Fitting a nanobody to a bacterial DUF4440 protein

A histidine stands on one strand of the target, a bacterial DUF4440 domain-containing protein, in a site made of nonpolar strand residues, aromatic helix residues and methionine-bearing loops.

The target: MKATHTKQAIREAMDHLIDRATNFDIEALDTIYHEDFHTTLIMPDSTVQTFNKIEFKAHFAKQAEEGKTQLNTWAEWHDYHILGDSAVCVLSRKHSGMNGEEMKLLCNIELRFEDGRWQVLREQIFLRPLTEA

The starting nanobody: QVQLQESGGGLVQAGGSLRLSCAASGSIFFNIAMGWYRQAPGKLRELVAAISYGGRTRYADSVKGRFTISRDNAKNTVYLQMNSLKAEDTAVYYCNALDFAGTNLVNYWGQGTQVTVSS

Backbone model:
């Protein structure tokens, strides 16, 4: 049983992602996300947008320039599975919407163990309104 | 740097019309939703209208039937057509965009544009 290939190790990698992303740490994110990273956003109306690592980094860097305070760090863990050097995590995140209403993201995260660490390879992010306003 | 640029505010007589525009420079990720809020002196900021990337709209009850929100996704621009304006529509109108950042959401706000409706 490898210490690097445990539920705890995946949770630590994901906690690190959440901490660094919510503080807009571009340098840390560059090492957390795999070179072949893609993220897919699925809207409530079923429109879909996909971004590669280059597009994601450029966009995230622009957000960091805004001097924003730390984003919401709340997470609720639903499931995860480790198979060899691959892992999948399912979690919910929450944030404020345009009206200050609570909004949840349902996140499916695919990780790969490479170069001695777990790296995020894919994200599928479902934006779900919790309440109608 | 991401910036929201409002335009089209001004002074108008009651019963008149104005069209506000808000262009987002920078990232295509502003595609979750865009909208308009307003704030009159001494009052809380309130939602006026919002539109999702796919075109789904929402309106405050006080403006339904008089205001129309639309967007041009190719230009990252949102519009607010304001008809049959009333004195109570006087406020600073703020553009807002909800953006995606990995497993996070981020709100952006414009600087605001003044709309004044004279009786």
């Amino acid at each position: 049983m490898k210490a690097t290939h445990t539920k705890q190790a995946i949770r630590e990698a994901m906690d690190h992602l959440i901490d660094r992303a919510t503080n807009f740490d571009i340098e840390a994110l560059d090492t957390i996300y795999h070179e072949d990273f893609h993220t897919t956003l699925i809207m409530p109306d079923s429109t879909v947008q996909t971004f590669n690592k280059i597009e994601f980094k450029a966009h995230f860097a622009k957000q960091a320039e805004e001097g924003k305070t730390q984003l919401n760090t709340w997470a609720e863990w639903h499931d995860y599975h480790i198979l060899g050097d691959s892992a999948v995590c399912v979690l919910s995140r929450k944030h404020s919407g345009m009206n200050g209403e609570e909004m949840k993201l349902l996140c499916n995260i695919e990780l790969r163990f490479e170069d001695g660490r777990w790296q995020v390879l894919r994200e599928q992010i479902f934006l779900r309104p919790l309440t109608e306003a | 740097q991401v910036q929201l640029q409002e335009s089209g505010g001004g002074l108008v007589q009651a019963g008149g019309s104005l069209r506000l525009s808000c262009a987002a420079s920078g990232s295509i990720f502003f595609n979750i939703a865009m909208g308009w809020y307003r704030q009159a002196p001494g009052k809380l900021r309130e939602l006026v209208a919002a539109i999702s990337y796919g075109g789904r709209t929402r309106y405050a009850d006080s403006v339904k039937g008089r205001f129309t929100i639309s967007r041009d996704n190719a230009k990252n621009t949102v519009y607010l057509q304001m008809n049959s304006l009333k004195a109570e529509d006087t406020a600073v109108y703020y553009c807002n965009a909800l953006d995606f950042a990995g497993t996070n959401l981020v709100n952006y706000w414009g600087q605001g544009t003044q709309v004044t409706v004279s009786s």

Residues are numbered sequentially along each chain, without an antibody numbering scheme. That histidine is the target's H95, and the binder's CDR3 loop lies against it. All structures and outcomes here are computed predictions, and none has been checked by experiment. Every change is made in the binder.

1. Is the target predicted to be bound less tightly after F100H and T103R? Yes, less tightly. In the starting CDR3, F100 rests on the target's T39, L41 and I125, while T103 hydrogen-bonds to the target's R93. The variant cannot be placed reliably. A more polar ring on a greasy surface, or an arginine beside an arginine, could be responsible.

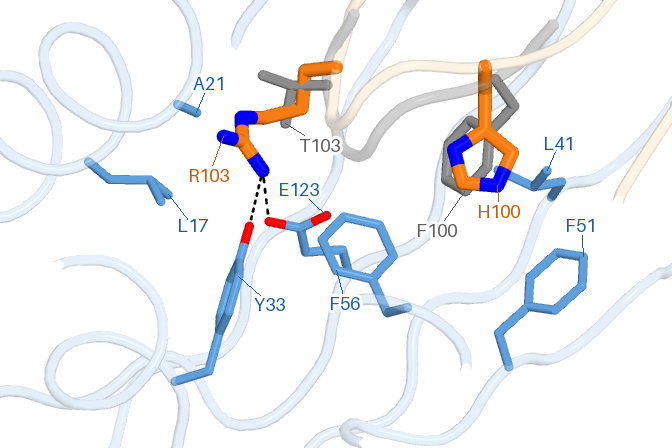
F100H and T103R near the target's L41, F51, F56 and E123, with old side chains gray, new ones orange and target residues blue. In every panel, a dashed line is a polar contact in that particular model; the text goes by what most predictions agree on, which may be fewer bonds.

2. How is predicted binding affected by G102R? Negatively, and by a lot. This CDR3 glycine only grazes the target's F56, E123 and I125, and with arginine the complex becomes uncertain. A long, charged side chain probably has trouble fitting here, or the loop may need glycine's flexibility.

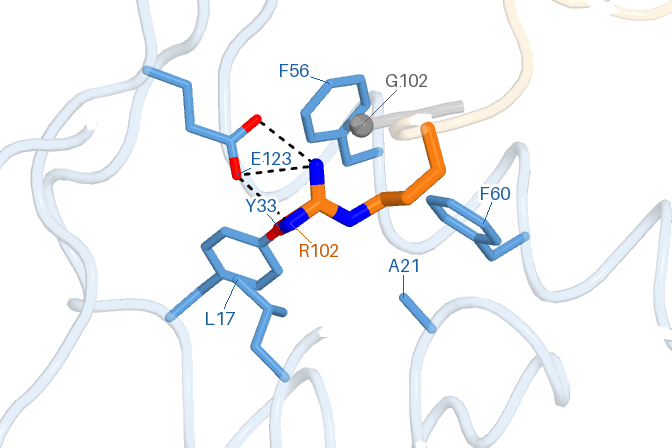
G102R with the target's Y33, F56, F60 and E123.

3. Up, down, or flat: modelled binding after G102D and T103A? Far down, with no dependable arrangement to inspect. Aspartate could bring a negative charge near the target's E123, and alanine lacks the hydroxyl that T103 offers the target's R93. This step alone cannot separate the two.

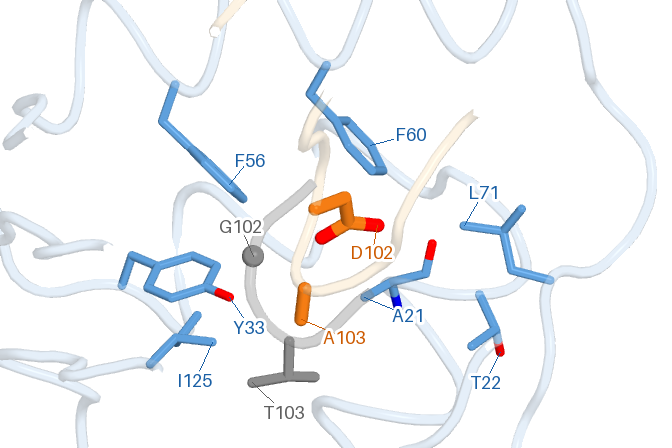
G102D and T103A with the target's F56, F60, L71 and I125.

4. Is a looser hold expected after F30T and S52D? No, a tighter one, and both changes are kept. In CDR1, F30 has no lasting contact, whereas threonine meets the target's L41 and Q49 and hydrogen-bonds to the latter. In CDR2, aspartate gives up serine's hydrogen bond to the target's D45. Elsewhere, the binder's R58 gains a salt bridge to the target's E101. The new contacts are plausible contributors, but neither change is tested alone.

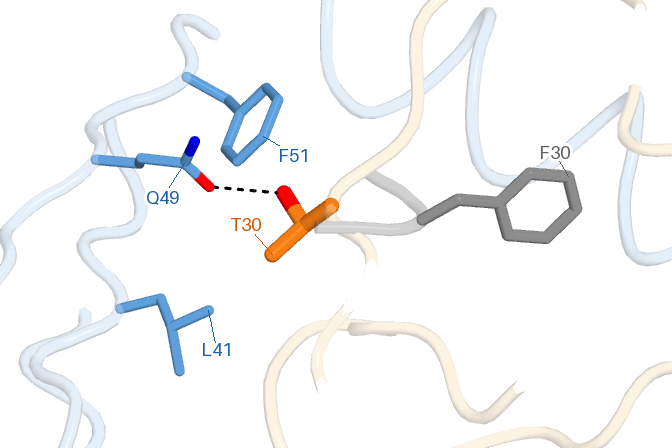
F30T with the target's L41, Q49 and F51.

5. What does G102P do to predicted binding? It weakens it. Proline makes fuller contact than glycine, leaning on the target's F56 and F60, but the R58 salt bridge disappears and the binder's F100 leaves the target's F51. Proline's rigid backbone may distort CDR3 enough to outweigh the added contact.

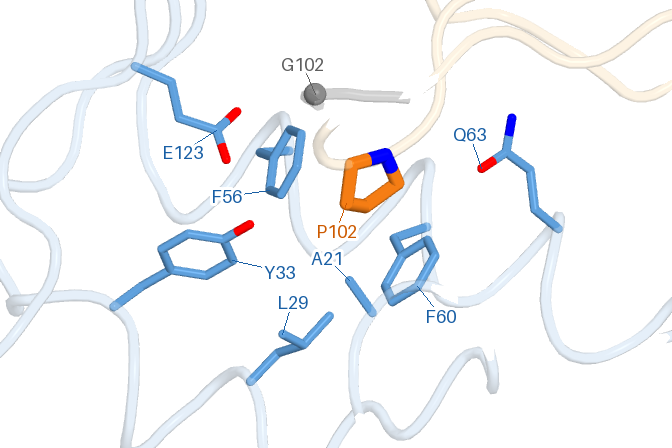
G102P with the target's Y33, F56, F60 and Q63.

6. Does modelled binding rise, fall or hold after I32M, F100K and L105T? It falls sharply, and the binder's placement is uncertain. In the best design so far, I32 in CDR1 and F100 and L105 in CDR3 together cover the target's L41, M43, M103, L105 and L127. Lysine and threonine likely suit that oily surface poorly, though the blame cannot be divided among the changes.

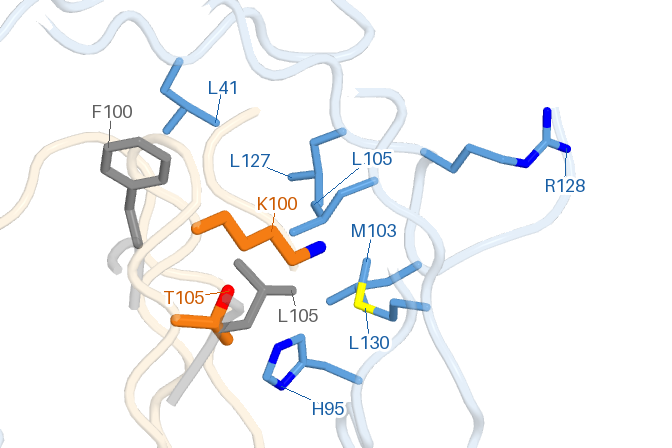
F100K and L105T laid onto the earlier design's pose, with the target's L41, H95, M103 and L127.

7. Is the target predicted to be held less tightly after F100L, T103L and N107A? Yes, much less. L103 extends threonine's contact with the target's C107 to I109, E123 and I125. However, L100 loses phenylalanine's reach to the target's T39, F51 and I125, and at CDR3 position 107 a backbone hydrogen bond to the target's K68 vanishes. Those losses may dominate, or L103 may crowd its neighbors.

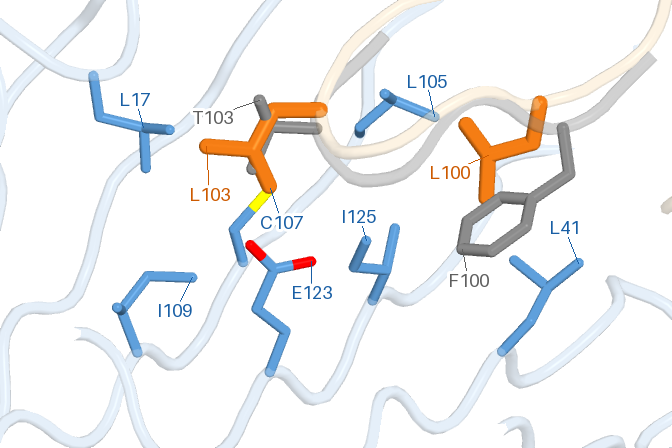
T103L and F100L with the target's L41, C107, I109 and I125.

8. How does computed binding respond to S27G, T30D and T103S? Very badly, and no trustworthy complex emerges. S27 in CDR1 has no stable contact to lose, but T30 touches the target's L41 and Q49, and T103 touches its C107. A charge beside the target's L41 or a floppier CDR1 might hurt, but the cause is unresolved.

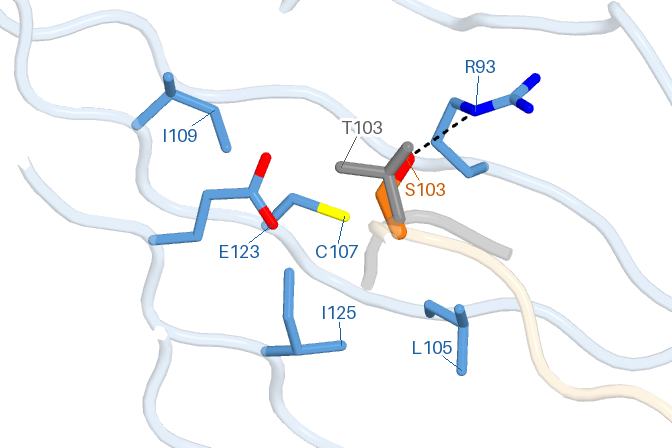
T103S with the target's R93, C107 and I125.

9. Up, down, or flat: predicted binding after T30Q, L98M and D99F? Up, and all three are carried forward. Q30 makes a backbone hydrogen bond to the target's Q49 and trades contact with its L41 for F51. In CDR3, the binder's new M98 lies against the target's G97 and M98, where leucine met the target's M103. F99 replaces aspartate's hydrogen bonds to the target's H59 and Q63 with contact against H59. Better nonpolar fit may explain the gain, though no single change can claim it.

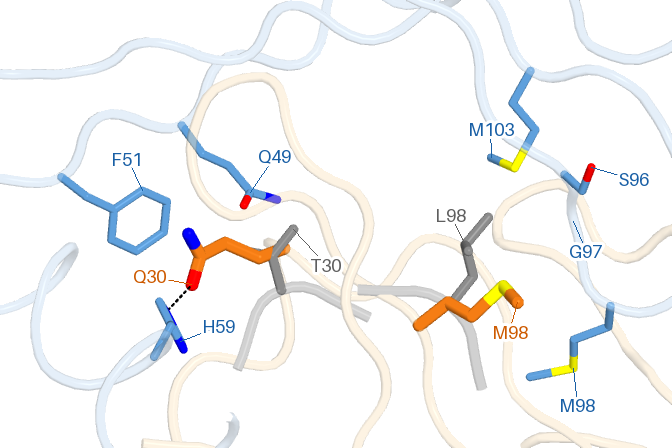
T30Q and L98M with the target's Q49, F51, G97 and M98.

10. Is the modelled grip weaker after I32V? No, it is stronger, and valine stays. It touches the same target residues as isoleucine: M43, M103 and L127. Around it, the binder's F29 gains the target's F51 and the binder's Y53 gains the target's M103, while F99 loses the target's H59. The shorter side chain perhaps lets neighboring loops settle closer.

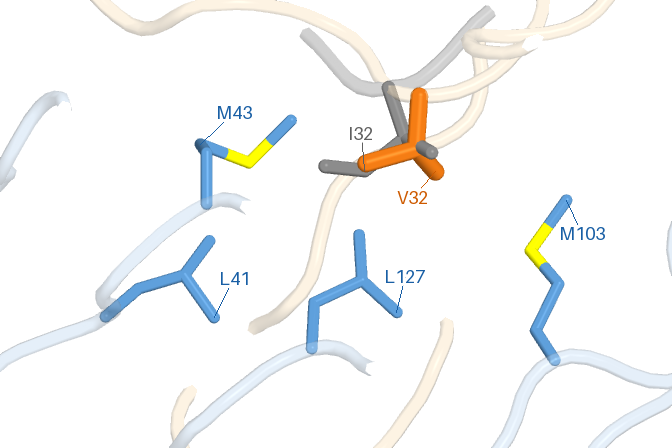
I32V with the target's L41, M43, M103 and L127.

11. How is predicted binding affected by Q30T? It isn't, really, so glutamine remains. In the best design so far, Q30 touches the target's M43 and hydrogen-bonds to its T47. Threonine keeps the M43 contact and bonds to the target's Q49 instead. Either neutral, polar side chain seems able to find a partner on this strand.

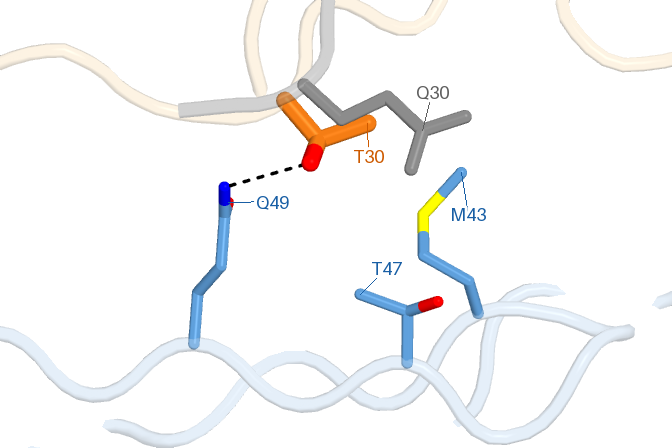
Q30T with the target's M43, T47 and Q49.

12. Which way does computed binding go after G54D and F100L? Down. G54 in CDR2 brushes the target's L130, and aspartate finds no regular partner. F100 now spans the target's L41, H95, M103, L105 and L127, of which leucine retains only L41 and L105. The binder's V32 and Y53 also lose contacts. The smaller side chain at 100 probably covers too little, although G54D may share the blame.

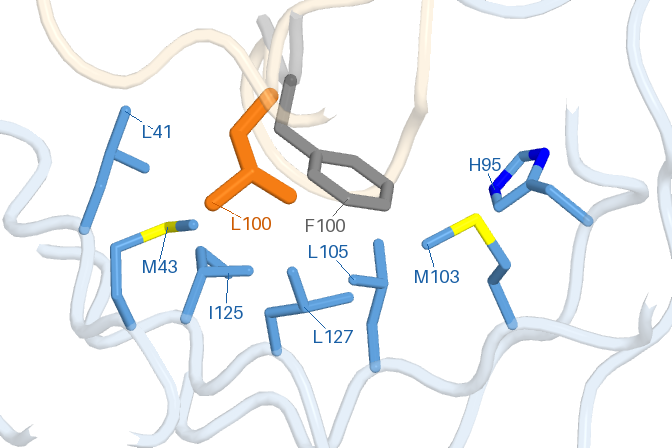
F100L with the target's L41, H95, M103, L105 and L127.

13. Is binding expected to be less tight after Q30T, F100L and G102P? Yes, less tight, and the binder sits differently. T30 moves to the target's H59, L100 leaves the surface around the target's H95 for F51 and F56, and P102 nestles among the target's A21, L29, Y33, F56 and F60. As in step 5, proline's added contacts come with a poorer result, perhaps because the loop is displaced.

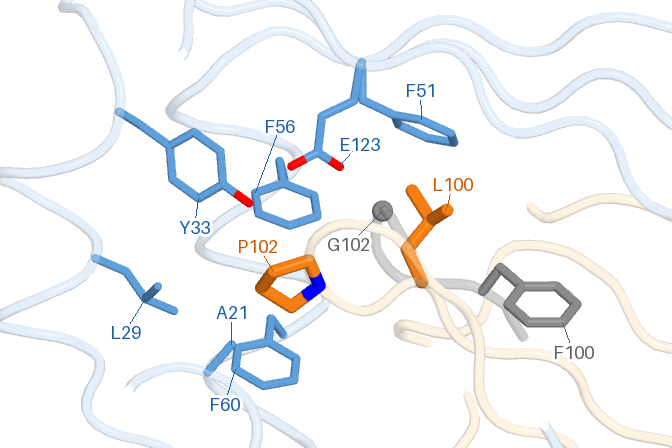
F100L and G102P with the target's Y33, F51, F56 and F60.

14. What happens to predicted binding with F100L, L105V and N107A? It suffers greatly, and the binder shifts. L100 slides toward the target's T39, F51 and F56. V105 touches the target's L127 but loses leucine's contact with M103, and A107 gives up hydrogen bonds to the target's Q63 and K68. Shrinking these side chains together likely leaves CDR3 poorly anchored.

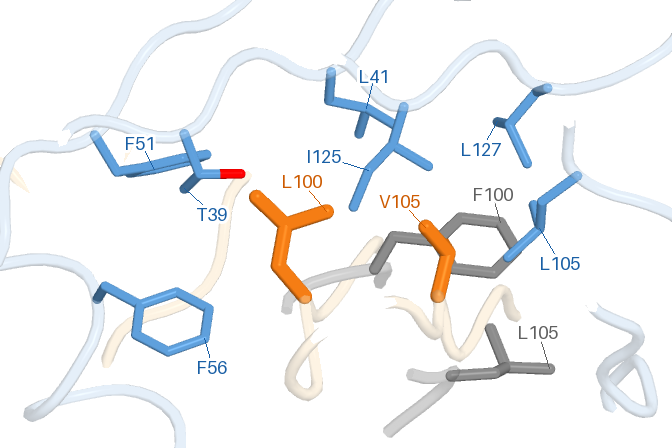
F100L and L105V with the target's L41, F51, F56 and L127.

15. Up, down, or flat: modelled binding after G35N, A50L and V106W? Steeply down, with the docking left in doubt. G35 in CDR1 and A50 in CDR2 both lie by the target's M98, and V106 in CDR3 rests against its Q63. Every replacement is larger, so crowding is a reasonable guess, though its location is unknown.

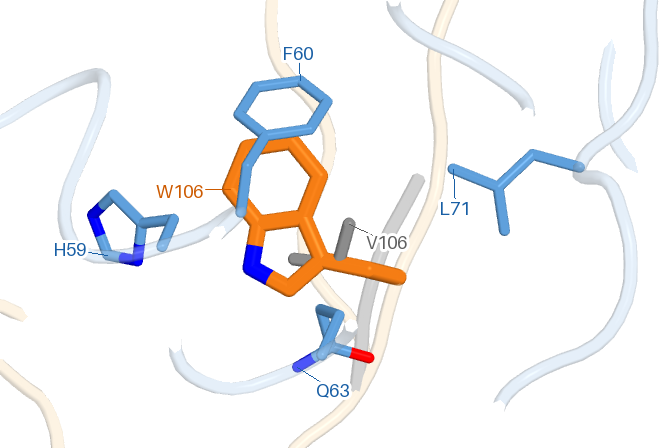
V106W laid onto the earlier design's pose, with the target's H59, F60, Q63 and L71.

16. Is the target predicted to be bound less tightly after T103A? No, about equally tightly, and threonine is retained. Alanine loses the hydrogen bond to the target's R93 and the contacts with its C107 and I125, but keeps the backbone bond to its H95. Threonine's side chain thus seems dispensable here, which points to G102D as the likelier problem in step 3, although that was an earlier design.

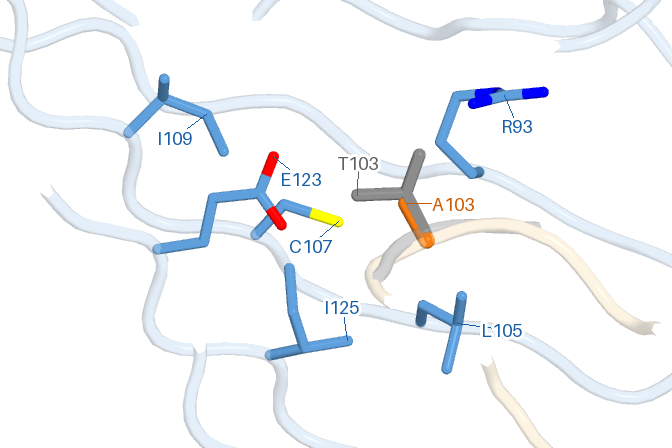
T103A with the target's R93, C107 and I125.

The best design overall comes from step 10 and carries F30Q, I32V, S52D, L98M and D99F. Its interface is confidently modelled, and it is predicted to bind far better than the start.

Its sequence: QVQLQESGGGLVQAGGSLRLSCAASGSIFQNVAMGWYRQAPGKLRELVAAIDYGGRTRYADSVKGRFTISRDNAKNTVYLQMNSLKAEDTAVYYCNAMFFAGTNLVNYWGQGTQVTVSS

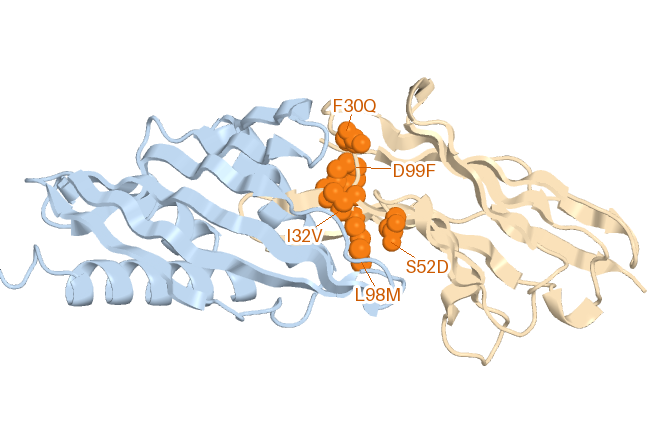
The whole final complex, with the target pale blue, the binder pale orange and side chains that differ from the start as orange spheres.

What does this target want from a binder? The predictions favor nonpolar cover for the target's L41, M43, M103, L105 and L127, supplied by the binder's V32, Y53, F100 and L105. Valine is preferred to isoleucine at 32. Phenylalanine is the safest choice at 100, since every variant replacing it fares worse, though always alongside other changes.

In CDR3, the predictions favor glycine at 102 and accept threonine or alanine at 103, whose backbone bonds to the target's H95. The favored design also has methionine at 98 against the target's M98 loop, and N107 hydrogen-bonding to the target's Q63 and K68. In CDR1, position 30 takes glutamine or threonine about equally well.

The predictions argue most directly against arginine or proline at binder position 102. With less certainty, because the changes come in groups, they discourage aspartate at 102, polar or smaller side chains at 100 and 105, alanine at 107, and extra bulk at 35, 50 and 106.